# Stepwise substitutions in a minibinder against a Sphingomonas DUF4303 protein

The target was a DUF4303 domain-containing protein from Sphingomonas, possibly a single domain of it.

Target sequence: MDWDAIENELIQDVRQAFDHLQILTVHEQLYALCLSVSENGMGIGLNANTDSFLNQKLSEERAIEEITLQDESYFRWSSAEWRFEGVGDEFFQTLNNALTEVLLRGEQQEPSFEKLIDAMIEALRHLRDARGHALKGVTLFVTITDSDEAEAIENRSAADLNAPDVAQAFISRFG

Starting minibinder: EIIEFNKVILILNGEEYEFENVEREIEGEEVTFSDEELNELYEEMYKSGRLVYVEFEVEEDGEMVLTLEAEEN

A model of the two together, with the target as the first chain:
């Protein structure tokens, strides 16, 4: 598997999806952007949230019942609750189809998944380099859907992709 | 969601196109502009993946200006 080619494609796809996202959010303030993938290494997607959507969500939840600080952290950082879950999915289609084919042929191995995670981190690093003004104040990370290892990957990627104070705040989000 | 811009500036391969009093509507992820020519140019930029710059500004006189730039090389 040519990991340089995969990383280069992912860098391109993320940039295209983010540029699309910027047009969608022209009046909103992004605070979080992440790449997600399933534990099987399929379905790479770009996810994002805005201050206004989060505040609206928290207001709606508080109108129903009392919310703990842990609940607030959940809504703030869980991409499943965000305004954009899987934005610009068509830009990832070619790469996601290729990854699915590798899985179906049984060629996937544990070292390959770690390389995929590293490529996703590198793609977000390149995005910050290319679009730094637009990403000012935005926390970047990588996550895995439905995995016990999600928090560890989220913390490692956040430490890699953000200023130290932003990374520390993110890493301590649950407690 | 509908947002009105006083001006949309599109820069395509160094050529500047200017559109006045344009509404942008979003339904899901689909973006529609009220100007037909702008829609065609935007679709070309979107499909080609050559967008290099997006900027939104509120100018001193209160004008809401959206700038989009793409390269064709």
């Amino acid at each position: 598997m040519d990991w340089d080619a995969i990383e280069n494609e992912l860098i391109q796809d993320v940039r295209q999806a983010f540029d699309h996202l910027q047009i969608l959010t022209v009046h909103e303030q992004l605070y979080a952007l992440c790449l997600s993938v399933s534990e099987n290494g399929m379905g790479i997607g770009l996810n994002a949230n805005t201050d206004s959507f989060l505040n609206q969500k928290l207001s709606e939840e508080r109108a129903i019942e009392e919310i703990t600080l842990q609940d607030e952290s959940y809504f703030r950082w869980s991409s499943a609750e965000w305004r954009f879950e899987g934005v610009g999915d068509e830009f990832f289609q070619t790469l996601n189809n290729a990854l699915t084919e590798v899985l179906l042929r049984g060629e996937q191995q544990e070292p390959s998944f770690e390389k995929l995670i590293d490529a996703m981190i590198e793609a977000l690093r390149h995005l910050r380099d290319a679009r730094g003004h637009a990403l000012k104040g935005v926390t970047l990370f990588v996550t895995i859907t439905d995995s016990d290892e999600a928090e560890a990957i989220e913390n490692r990627s956040a430490a890699d992709l953000n200023a130290p104070d932003v990374a520390q705040a993110f890493i301590s989000r649950f407690g | 969601e509908i947002i009105e811009f006083n001006k949309v500036i599109l820069i395509l391969n160094g050529e500047e196109y200017e559109f006045e009093n344009v509404e942008r509507e979003i339904e899901g992820e689909e973006v529609t502009f009220s100007d037909e020519e702008l829609n065609e140019l935007y679709e070309e930029m979107y499909k080609s993946g050559r967008l290099v710059y997006v900027e939104f500004e509120v100018e001193e006189d209160g004008e809401m200006v959206l700038t989009l730039e793409a390269e064709e090389n």

All structures and outcomes below were computed, and none was measured.

## Step 1. Phe56 to Trp

Binder Phe56, on strand 6, packed against target Val26 and His27. With Trp in its place, predicted binding was about the same, and the starting design remained the current lead. Trp56 met the same residues, and binder Val54 gained a backbone hydrogen bond to target Gln22. The site apparently had room for a larger ring but little use for it.

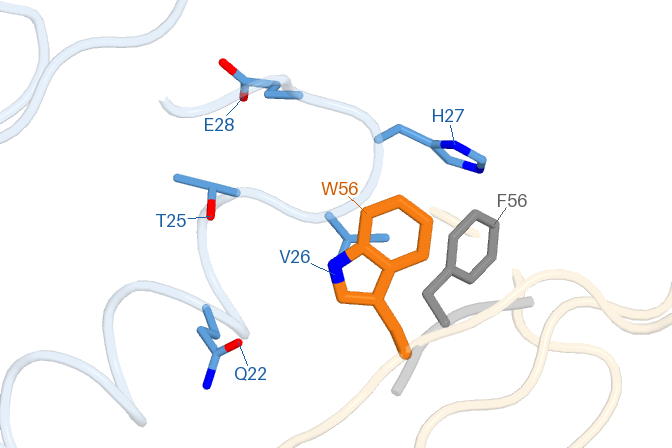
Phe56 to Trp beside target Val26 and His27, with the old side chain gray, the new one orange and target residues blue. These views use one predicted model apiece and draw its polar contacts as dashes; the text goes by what most predictions agree on, which may be fewer bonds.

## Step 2. Glu29 to Tyr and Leu51 to Ala

Both positions lay in binder loops. Glu29 hydrogen-bonded to target His20 and the Gly88 backbone, packed on Leu24 and Val87, and sat near the like-charged Glu90. Leu51 rested on target Asp19. The pair was predicted to be harmful and was dropped. The variant could not be placed reliably on the target, and the two effects could not be separated.

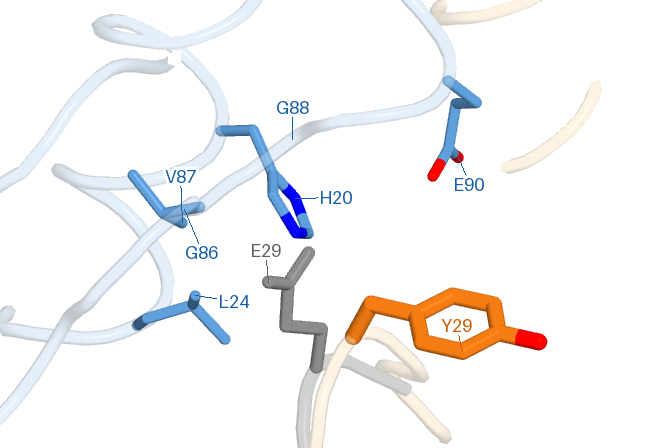
Glu29 to Tyr near target His20, Leu24 and Val87, with the variant laid onto the earlier pose.

## Step 3. Val52 to Gln and Leu68 to Val

Binder Val52, on strand 6, grazed target Arg131, while Leu68, on strand 7, packed against target Ile23. The modelled interaction got weaker, so neither substitution was kept. The binding arrangement became uncertain. A shorter residue 68 may have covered Ile23 less well, although Gln52 could also have been responsible.

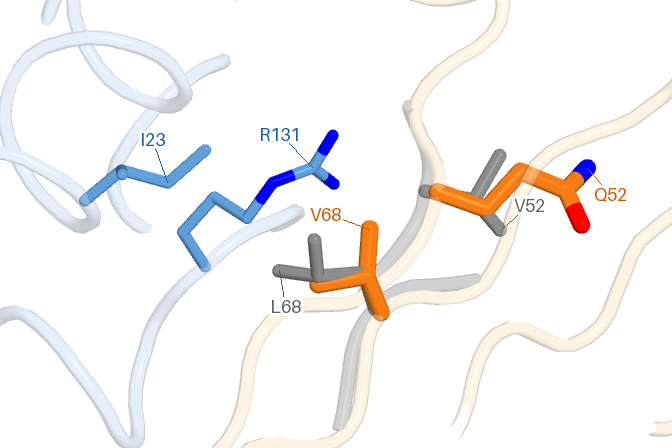
Val52 to Gln and Leu68 to Val with target Ile23 and Arg131, the variant overlaid on the earlier pose.

## Step 4. Glu29 to Phe and Met64 to Arg

Binder Glu29 bridged target His20 and the loop around Val87, and Met64, on strand 7, lay against target His27. This variant was predicted to bind worse and was set aside. No dependable pose emerged. Phe cannot form side-chain hydrogen bonds, and Arg put a charge at a packing position, so either could have contributed.

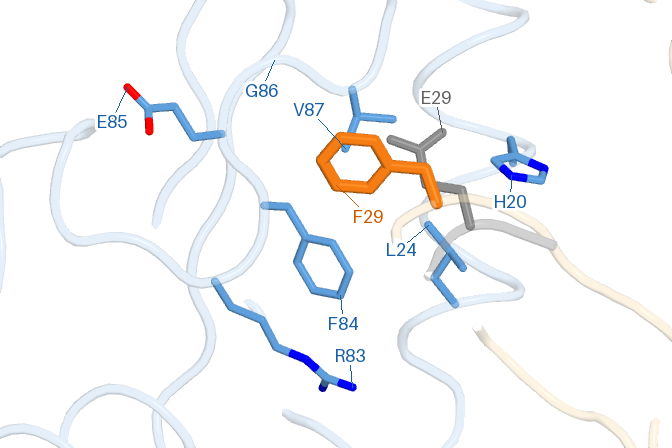
Glu29 to Phe with target His20, Leu24 and the Arg83 to Val87 loop.

## Step 5. Phe56 to Val

The ring of binder Phe56 covered target Val26 and His27. Replacing it with Val weakened the modelled interaction, and Phe stayed. The complex was too uncertain for new contacts to be assigned. Since Trp had been tolerated, this version of the binder may have relied on a large side chain to reach those residues.

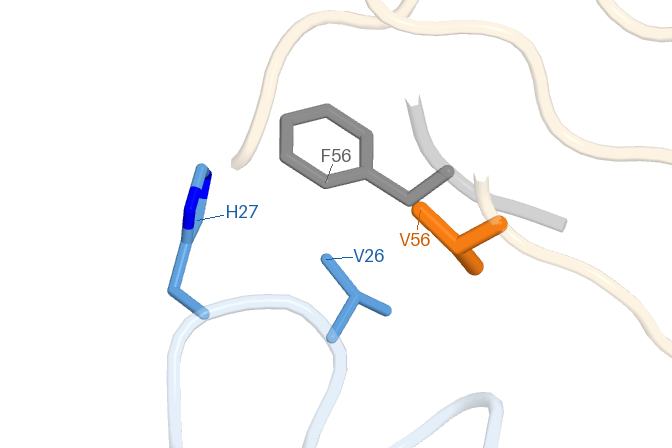
Phe56 to Val beside target Val26 and His27.

## Step 6. Ile3 to His and Val54 to Tyr

On strand 1, binder Ile3 touched target His27; on strand 6, Val54 packed against target Gln22 and Ile23. Together the substitutions were predicted to be harmful, and the current lead stood. The docking was left unresolved. Tyr may have been too bulky against the target helix, but the more polar His3 could not be excluded as the cause.

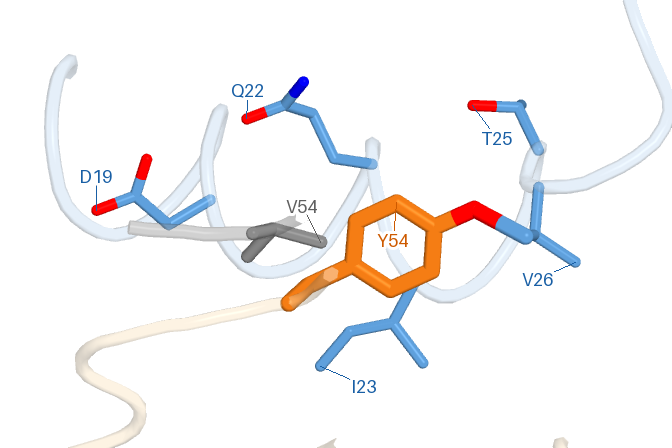
Val54 to Tyr facing target Asp19, Gln22, Ile23 and Val26.

## Step 7. Glu29 to Asp

Binder Glu29 reached target His20 and the Gly88 backbone with hydrogen bonds. The Asp variant was predicted to bind worse and was discarded. Its position on the target was unclear. Asp keeps the charge but is one methylene shorter, so it plausibly lost reach while still being repelled by target Glu90.

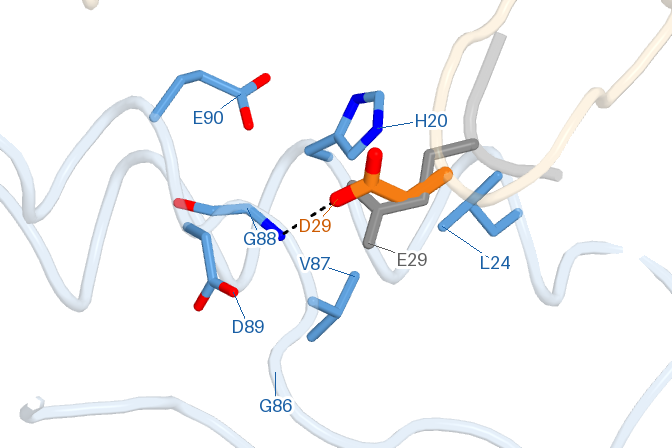
Glu29 to Asp near target His20, Gly88 and Glu90.

## Step 8. Leu51 to Ile

Leu51, in the binder loop after helix 1, packed on target Asp19. Ile was predicted to be harmless but offered no advantage, and Leu was retained. Ile51 only brushed target Asp19 and Arg131, suggesting that the exact shape of this aliphatic side chain mattered little.

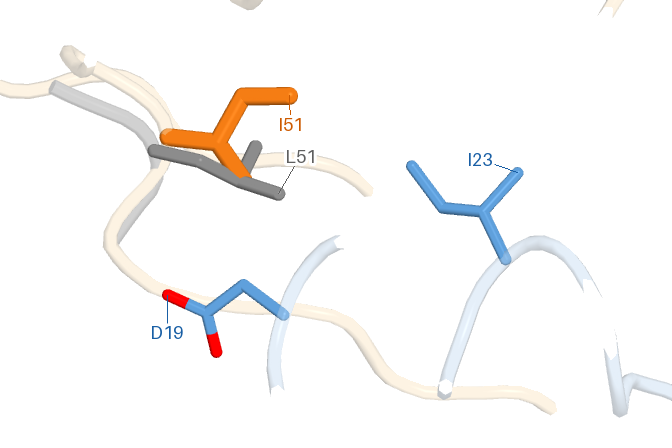
Leu51 to Ile with target Asp19 and Ile23.

## Step 9. Arg24 to Leu

Binder Arg24, on strand 4, donated a hydrogen bond to the backbone of target Ile23. With Leu, the design was predicted to bind better and became the current lead. Leu24 gave up that bond and touched target Ile23 and Val26 only lightly, so contacts alone did not explain the gain. A moderately sized nonpolar residue may suit this hydrophobic patch better than a flexible, charged one that is costly to strip of water.

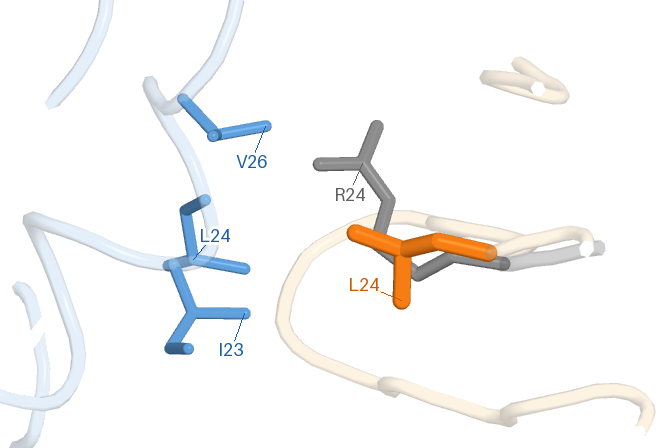
Arg24 to Leu beside target Ile23, Leu24 and Val26.

## Step 10. Tyr42 to Trp and Leu66 to Ala

Tyr42, in binder helix 1, packed on target Ile23, and Leu66, on strand 7, skimmed target Val26. The modelled interaction got much weaker, and both substitutions were rejected. No trustworthy complex was obtained. Trp may have crowded Ile23, or Ala may have left a cavity within the binder.

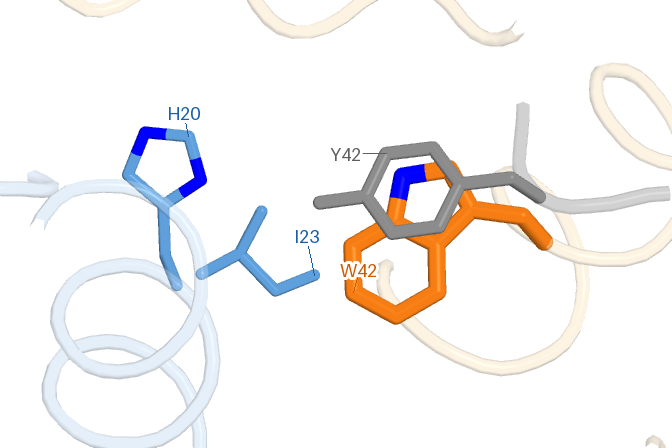
Tyr42 to Trp near target His20 and Ile23.

## Step 11. Tyr42 to Asp

The ring of binder Tyr42 lay against target Ile23. Asp here was predicted to be harmful, leaving the current lead unchanged. Asp42 made only slight contact with Ile23, and binder Tyr46 lost its hydrogen bond to target Glu90. A short, charged side chain was probably a poor cover for this nonpolar residue.

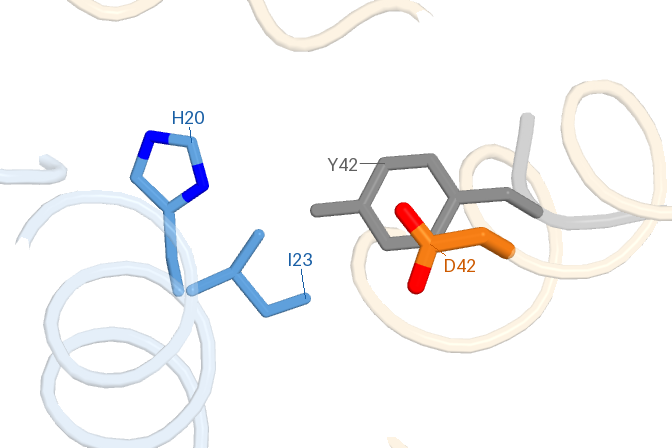
Tyr42 to Asp with target His20 and Ile23.

## Step 12. Leu24 to Phe and Leu68 to Thr

In the current lead, binder Leu24 grazed target Ile23 and Val26, and binder Leu68 also brushed Ile23. The double variant was predicted to bind far worse and was not carried forward. It had no well-defined pose. Added bulk at 24, a smaller polar residue at 68, or both may have disturbed the packing around Ile23.

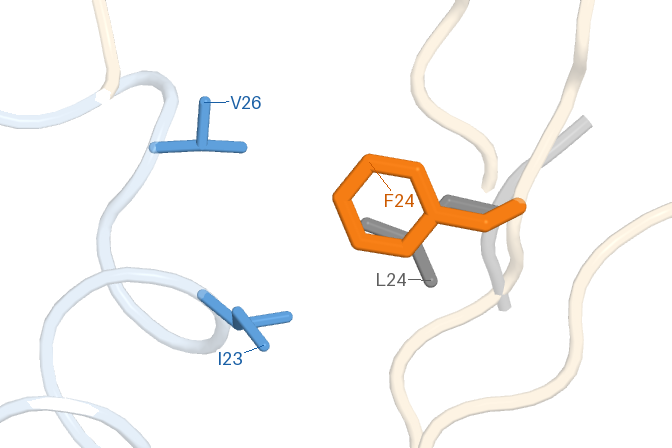
Leu24 to Phe beside target Ile23 and Val26.

## Step 13. Val52 to Met

Binder Val52 lightly touched target Asp19 and Arg131. Met left the modelled interaction essentially unchanged and was not adopted. Met52 still only skimmed Arg131, while binder Met64 lost its packing on target His27. The longer side chain seemed to find nothing further to grip.

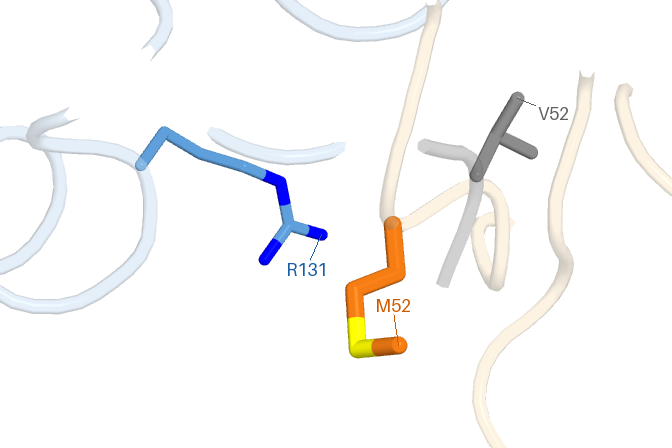
Val52 to Met near target Arg131, with the old binder laid onto the new pose.

## Step 14. Glu29 to Gln

Binder Glu29 now had a backbone hydrogen bond to target His20, bonded to the Gly88 backbone and packed on Leu24 and Val87, still close to Glu90. Gln was predicted to be neutral, so the current lead kept Glu. Gln29 preserved those contacts, added a hydrogen bond to the target Gly86 backbone and removed the charge repulsion. The negative charge thus appeared neither necessary nor very costly.

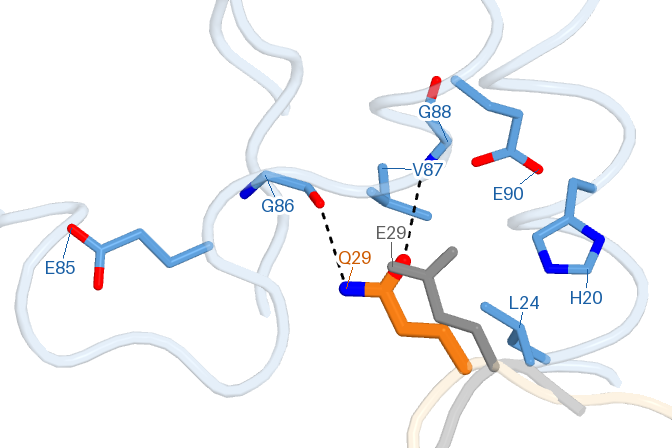
Glu29 to Gln among target His20, Gly86, Val87, Gly88 and Glu90.

## Step 15. Glu29 to Tyr and Phe56 to Ala

Binder Glu29 lay between target His20, Leu24 and the Val87 loop, and Phe56 packed on target Val26 and His27. The modelled interaction got much stronger, and this variant became the current lead.

Tyr29 kept the backbone bond to target His20, packed on Phe84 and Val87, and hydrogen-bonded to the Glu85 backbone. Ala56 hardly reached Val26, and binder Phe5 also lost contact with it. Binder Val31 gained packing on target His20 and Leu24. Binder Tyr46 lost its bond to target Glu90 but packed on Asp19, and a repulsion between binder Glu1 and target Glu28 disappeared.

These changes suggested that the binder had settled differently along the target helix. Neither substitution could be credited alone: Tyr29 alongside Ala51, and Val56 by itself, had both been predicted to be harmful. The benefit may have depended on the pairing or on binder Leu24.

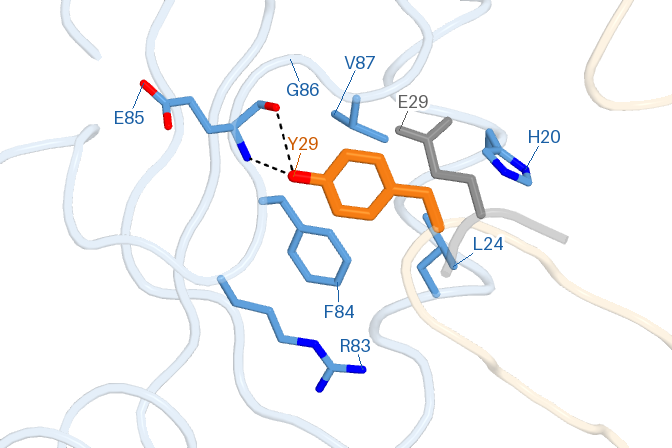
Glu29 to Tyr with target His20, Phe84, Glu85 and Val87.

## Step 16. Val54 to Leu and Val58 to Ala

Both residues lay on binder strand 6, where Val54 packed on target Gln22 and Ile23 and Val58 had no consistent target contact. The pair was predicted to be very harmful and was dropped. Leu54 met the same residues, and Ala58 stayed clear of the target. However, backbone hydrogen bonds from binder Gly49 to target Arg131 and from binder Arg50 to target Asp19 were lost. Binder Tyr46 left target Asp19 and bonded to Glu90 again. Either substitution might have shifted the binder's seating.

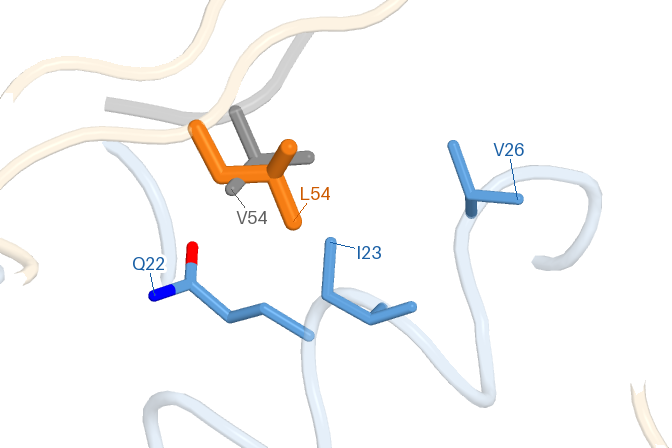
Val54 to Leu facing target Gln22, Ile23 and Val26.

## Step 17. Val52 to Thr and Val58 to Ala

Binder Val52 now packed on target Arg131, whereas Val58 had no steady partner on the target. This design was predicted to bind much worse, and the current lead was retained. Thr52 only grazed target Asp19 and Arg131, and Ala58 again made no lasting contact. The same backbone bonds vanished as in step 16, and Tyr46 switched in the same way. That pattern implicated the shared Ala58, perhaps through the binder's own packing, though it was never tested alone.

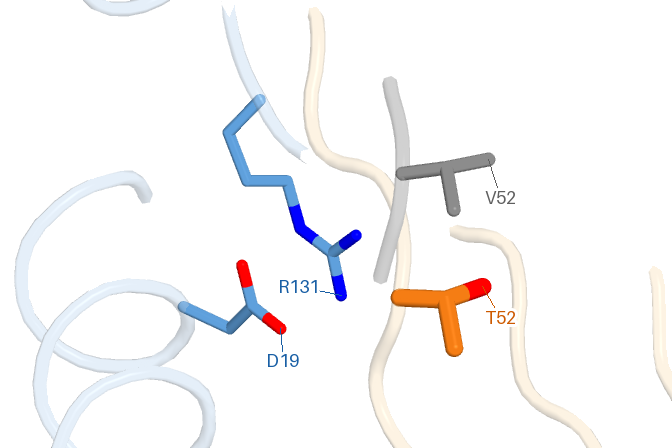
Val52 to Thr near target Asp19 and Arg131.

## Final design and what the predictions favor

The best design came from step 15 and carried Arg24 to Leu, Glu29 to Tyr and Phe56 to Ala. It was predicted to bind far better than the start, with a confidently modelled interface.

Final sequence: EIIEFNKVILILNGEEYEFENVELEIEGYEVTFSDEELNELYEEMYKSGRLVYVEAEVEEDGEMVLTLEAEEN

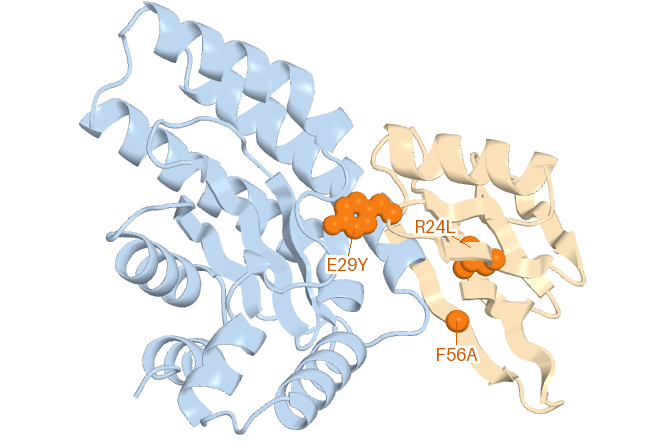
The final complex, with the target pale blue, the binder pale orange and side chains differing from the start as orange spheres.

The predictions favored nonpolar cover for the target helix around His20, Ile23 and Leu24, supplied by binder Leu24, Ile26, Val31, Tyr42 and Val54. Leu was preferred to Arg at binder position 24, and Tyr to Asp at 42. Combined with Ala56, Tyr29 suited the target's Phe84 to Val87 loop, offering both a ring for packing and a hydrogen bond.

Binder Tyr46 packed on target Asp19, His20 and Phe91. The backbone of binder residues 47 to 51 hydrogen-bonded to target Gln12, Gln16, Asp19, Gln22 and Arg131, so the shape of this segment probably mattered more than its side chains. Nearby, binder Val52 packed on target Arg131, and Tyr53 and Glu55 engaged target His133.

The predictions argued against Asp at binder positions 29 and 42, and against Val56 in the starting design. With less certainty, because these came only in pairs, they disfavored larger residues at 54, smaller ones at 68, and Ala in place of Val58, even though that position had no steady contact with the target.